A glutamate on an acid-rich helix of dynein light chain marks the center of this site: all three VH loops of the starting antibody Fv meet there.

Target sequence: MSDRKAVIKNADMSEDMQQDAVECATQALEKYNIEKDIAAHIKKEFDKKYNPTWHCIVGRNFGSYVTHETKHFIYFYLGQVAILLFKSG

Starting Fv: VH: QVQLVQSGAEVKKPGASVKVSCKASGYSISYGSINWMRQAPGQGLEWMGWIIPLLGTTTYADKFQGRVTFTLDTSISTAYMELSRLRSDDTAVYYCARRLYSSSIEESYKEIWGQGTLVTVSS VL: DVVMTQSPLSLPVTLGQPASISCRSSQSLDDEDRGTLLHWYLQKPGQSPQLLIYLASNRASGVPDRFSGSGSGTDFTLKISRVEAEDVGVYYCMQSVKPPRTFGQGTKLEIK

All structures and binding changes here are computed predictions, with no measurement to confirm them. Numbering is sequential along each chain, not an antibody scheme. Binder residues are marked VH or VL; the rest are the target's. Each round modifies the parent sequence, meaning the best design so far.

## Round 1: VH Glu106

What does VH E106G do? It is predicted to weaken binding and is dropped. This CDR-H3 glutamate has no steady target contact, and the variant cannot be placed reliably, so contacts offer no explanation. Glycine may make the loop too flexible.

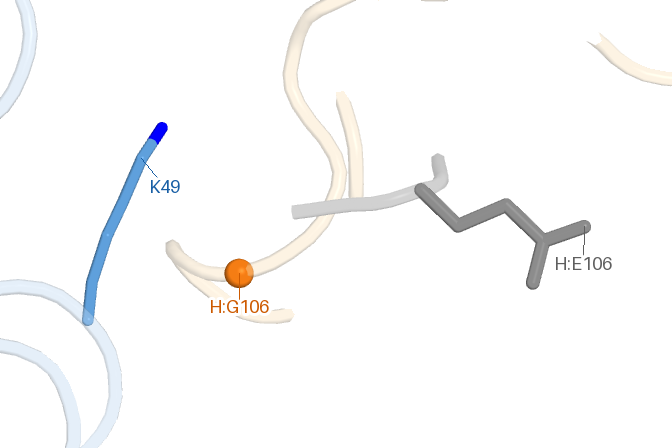
VH E106G overlaid on the parent pose near target Lys49, with the old side chain gray, the new orange and target residues blue. Only one of the repeated predictions is pictured each time, with dashes for its possible hydrogen bonds; some don't hold up in repeat predictions, and the text doesn't count them.

## Round 2: VL Val97

Does VL V97L matter? It is predicted to be harmless but no help, so valine stays. Neither side chain makes lasting contact with the target from this CDR-L3 position.

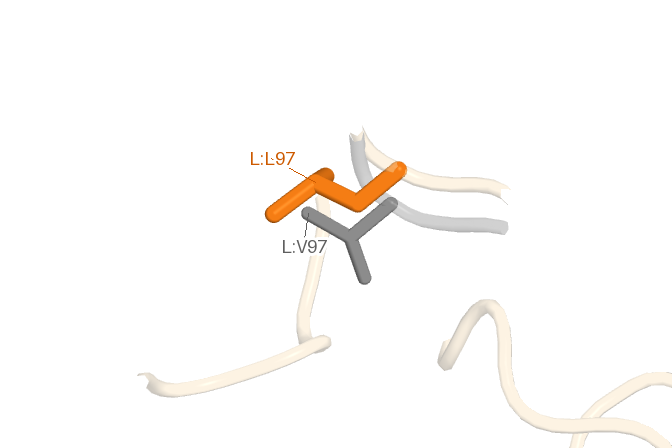
VL V97L, with no target residue close enough to draw.

## Round 3: VH Tyr31 and Leu55

How do VH Y31N and L55S fare together? They are predicted to diminish binding and are discarded. In the parent sequence, VH Tyr31 in CDR-H1 hydrogen-bonds to Glu30, while VH Leu55 in CDR-H2 rests against Ile8, Gln19 and Val22. Shorter polar side chains could forfeit these contacts, but the variant's pose is uncertain and neither substitution can be singled out.

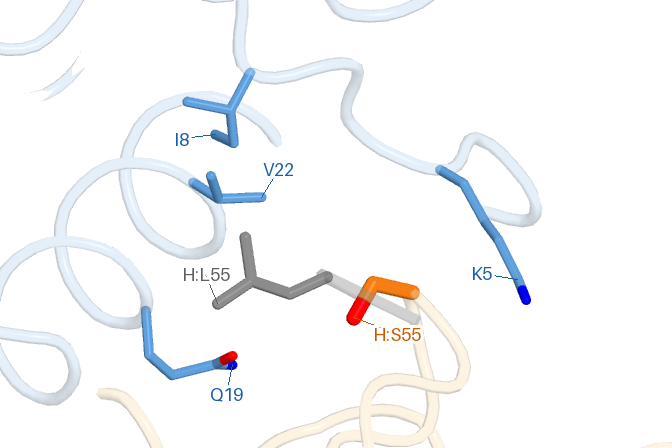
VH L55S overlaid on the parent pose, near target Lys5, Ile8, Gln19 and Val22.

## Round 4: VH Ser103

What about VH S103Y? The substitution is predicted to be harmful, so serine stays. This CDR-H3 serine nestles against Glu45 and hydrogen-bonds to it. A ring may not fit there, though no dependable pose shows this.

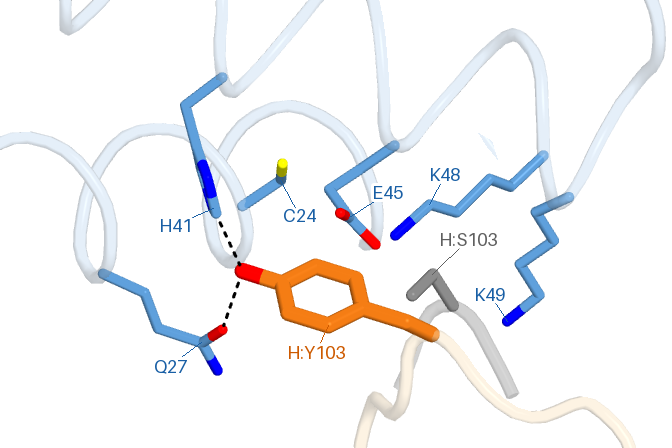
VH S103Y near target His41, Glu45, Lys48 and Lys49.

## Round 5: VH Tyr101

What follows from VH Y101S? It is predicted to weaken binding greatly and is rejected. The CDR-H3 tyrosine lies against Asp20, Glu23 and Cys24, with a backbone hydrogen bond to Glu23. The variant has no trustworthy pose, but serine probably covers too little of the helix.

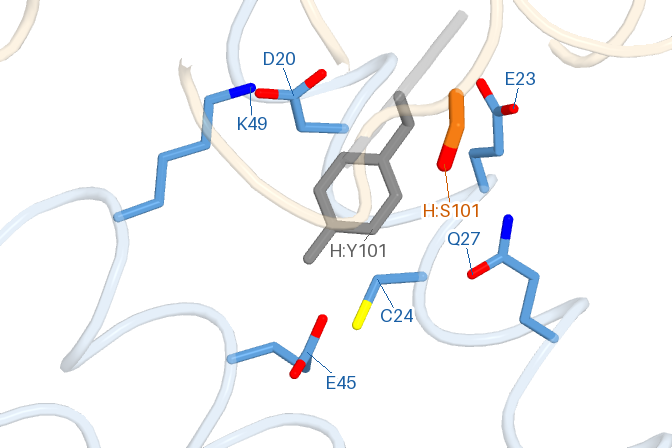
VH Y101S overlaid on the parent pose, near target Asp20, Glu23, Cys24 and Gln27.

## Round 6: VH Tyr31

How does VH Y31R compare? It is predicted to strengthen binding and enters the parent sequence. Where tyrosine hydrogen-bonds to Glu30, arginine forms salt bridges with both Glu23 and Glu30 and leans on Thr26. A long, positive side chain appears to suit these acids, two helical turns apart, even though VH Tyr101 loses its backbone hydrogen bond to Glu23.

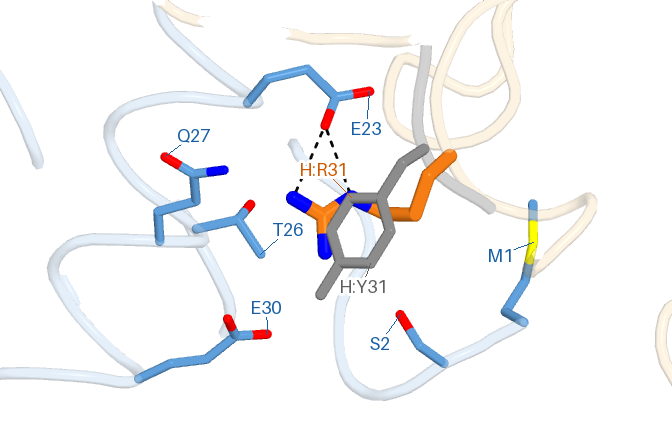
VH Y31R near target Glu23, Thr26, Gln27 and Glu30.

## Round 7: VH Gly32

And next door, VH G32D? This is predicted to diminish binding sharply, and glycine remains. Its backbone hydrogen-bonds to Gln19 and Glu23. Aspartate would plausibly crowd that close approach and repel Glu23, although the variant's placement is unresolved.

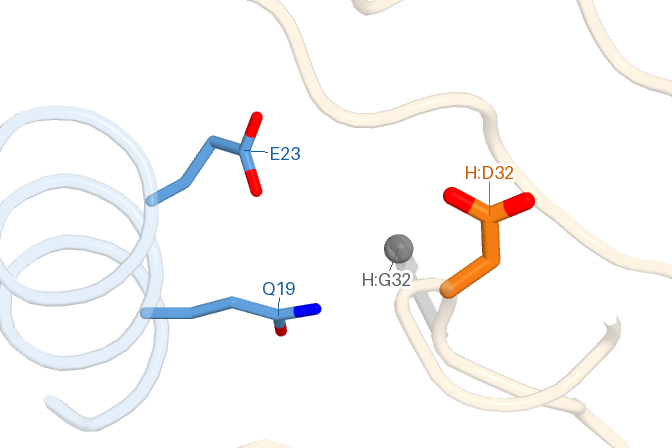
VH G32D beside target Gln19 and Glu23.

## Round 8: VH Gly56 and Thr57

What comes of pairing VH G56D with T57K? The pair is predicted to boost binding and is kept. Neither original CDR-H2 residue engages the target steadily. Now VH Asp56 lies against Lys5 and VH Lys57 against Glu15, each forming a salt bridge. VH Ser30 and Arg31 also reach Asp3, while VH Trp50 and Thr59 release Glu15. Matching charges probably helps, but each substitution's share is unknown.

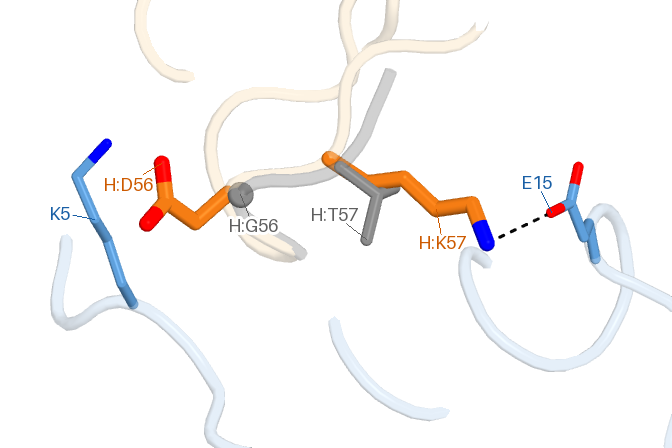
VH G56D and T57K with target Lys5 and Glu15.

## Round 9: VH Glu107 and Lys110

Do VH E107R and K110L change anything? Together they are predicted to be helpful, and both carry forward. Neither CDR-H3 position holds a target contact before or after, suggesting an indirect effect. Elsewhere, VH Arg99 gains a salt bridge to Asp16, VH Trp50 returns to Glu15 and VH Arg31 settles against Glu23, while VH Tyr101 leaves Cys24 and VL Asp33 leaves Met17.

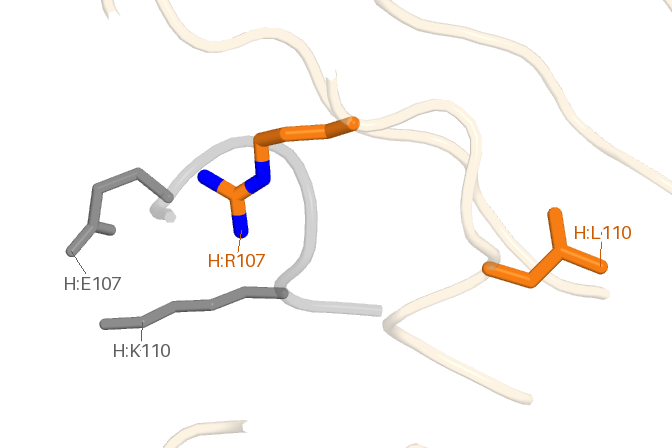
VH E107R and K110L, with the old binder overlaid on the new pose and no target residue close enough to draw.

## Round 10: VH Ser28 and Ile52

Where do VH S28N and I52F lead? Predicted binding is about unchanged, and neither is adopted. Either residue at VH position 28 only grazes Asp3. VH Phe52 extends isoleucine's contact with Gln19 to Val22 and Glu23, but nearby packing is both gained and lost, perhaps evening things out.

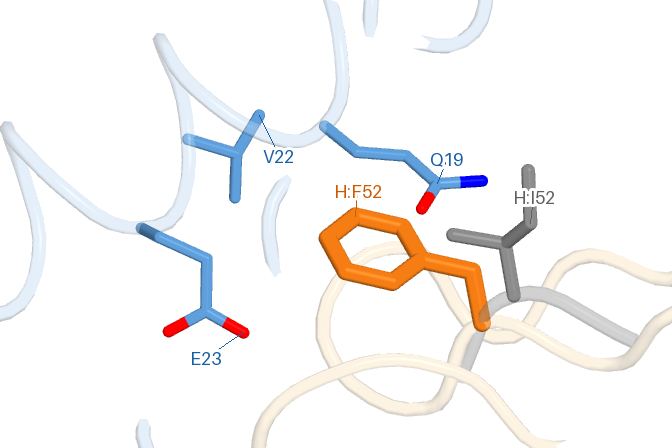
VH I52F beside target Gln19, Val22 and Glu23.

## Round 11: VL Arg101

What is the effect of VL R101N? It is predicted to be very harmful, so arginine stays. This CDR-L3 residue forms a salt bridge with Asp16, which the shorter, neutral asparagine cannot reproduce. That loss is the likely cause, though the variant has no reliable pose.

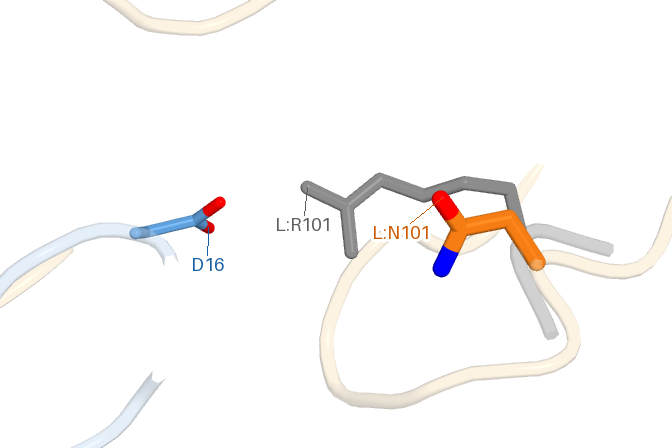
VL R101N near target Asp16.

## Round 12: VH Ser33

How does VH S33D turn out? It is predicted to strengthen binding and joins the parent sequence. Serine merely brushes Gln19, whereas aspartate sits against it. VH Ser108 gains packing with Asp16 as VL Arg34 loses it, and VH Arg31 loses packing with Glu23. A closer fit may outweigh the cost of another negative charge near this acidic helix.

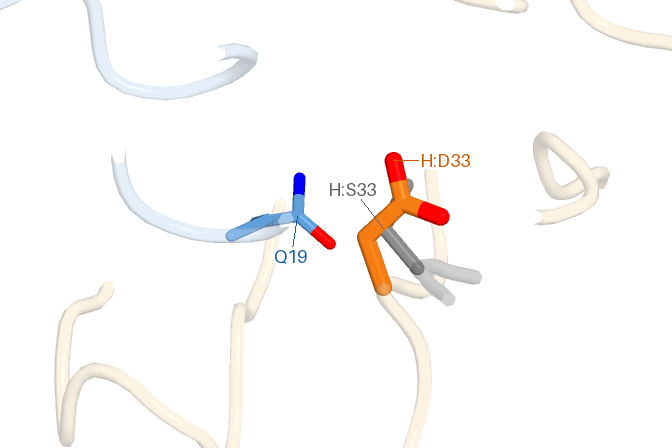
VH S33D beside target Gln19.

## Round 13: VH Ile105 and VL Pro99

What if VH I105V accompanies VL P99K? The combination is predicted to weaken binding markedly and is set aside. Either residue at VH position 105 just skims Lys49. VL Pro99 scarcely reaches Glu15, while lysine forms salt bridges with Glu15 and Asp16. However, VH Trp50 loses its packing on both acids, and VH Leu55 leaves Gln18. Lost packing or lost proline rigidity may outweigh the new bridges; neither substitution is tested alone.

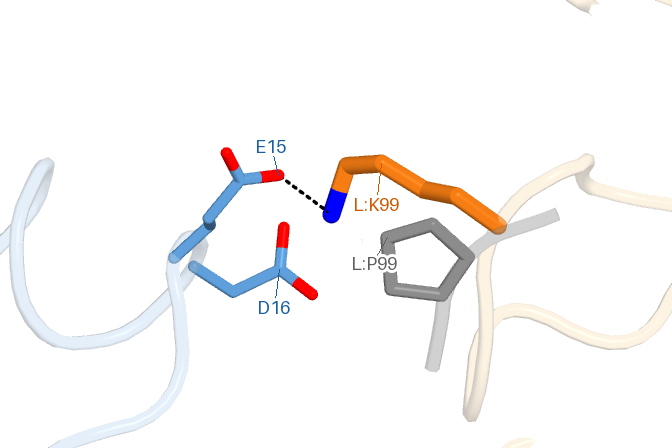
VL P99K near target Glu15 and Asp16.

## Round 14: VH Arg31 and VL Ser96

How about VH R31Y with VL S96R? They are predicted to diminish binding severely and are not retained. VL Arg96 turns a faint contact with Asp16 into a salt bridge, but VH Tyr31 trades the bridges to Glu23 and Glu30 for a Glu30 hydrogen bond and contact with Thr26. VH Trp50 again leaves Glu15 and Asp16, and VH Asp33 leaves Gln19. Round 6 suggests the reversion explains part of the loss.

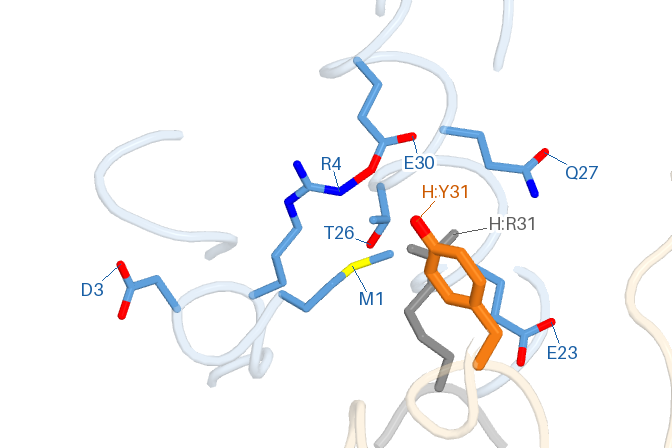
VH R31Y near target Glu23, Thr26, Gln27 and Glu30.

## Round 15: VH Arg31

What happens with VH R31E? It is predicted to weaken binding greatly, so arginine remains. Glutamate loses both salt bridges and hardly meets Glu23, and VH Arg99 loses its bridge to Asp16. Repulsion from Glu23 and Glu30 is a reasonable inference.

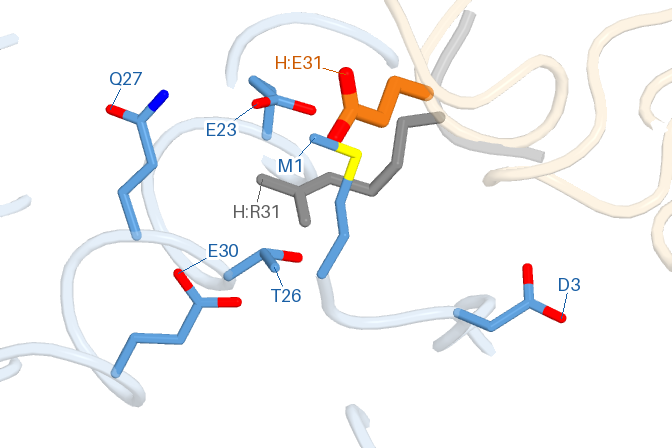
VH R31E near target Asp3, Glu23, Thr26 and Glu30.

## The resulting design

The best design comes from round 12 and is predicted to bind far more strongly than the start. It carries VH Y31R, S33D, G56D, T57K, E107R and K110L, with VL unchanged.

Final Fv: VH: QVQLVQSGAEVKKPGASVKVSCKASGYSISRGDINWMRQAPGQGLEWMGWIIPLLDKTTYADKFQGRVTFTLDTSISTAYMELSRLRSDDTAVYYCARRLYSSSIERSYLEIWGQGTLVTVSS VL: DVVMTQSPLSLPVTLGQPASISCRSSQSLDDEDRGTLLHWYLQKPGQSPQLLIYLASNRASGVPDRFSGSGSGTDFTLKISRVEAEDVGVYYCMQSVKPPRTFGQGTKLEIK

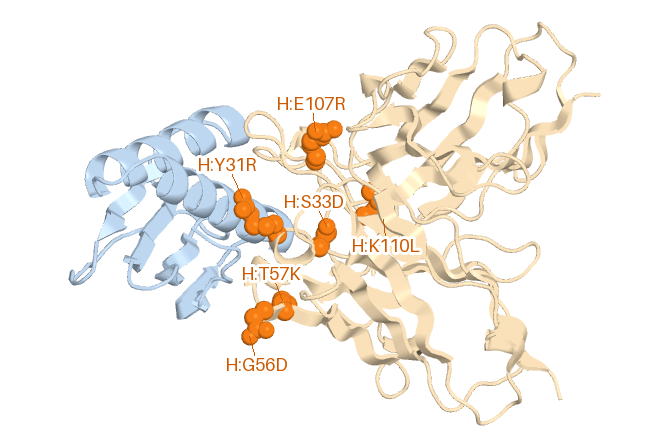
The final complex, with the target pale blue, the binder pale orange and side chains that differ from the start as orange spheres.

The predictions favor well-placed positive charges along the acidic helix: VH Arg31 at Glu23 and Glu30, and VL Arg101 at Asp16, joined in the model by VH Arg99 and VL Arg34. They also favor VH Asp56 and Lys57 as a pair facing Lys5 and Glu15, and VH Arg107 with Leu110 away from direct contact.

Shape matters too. The favored interface keeps an aromatic ring at VH Tyr101, small residues at VH Gly32 and Ser103, and VH Asp33 against Gln19, with VH Trp50, Ile52, Leu54 and Leu55 packed along the helix. The predictions disfavor acids at VH positions 31 and 32, glycine at VH position 106, and combinations that add salt bridges near Glu15 and Asp16 while costing VH Trp50 its packing.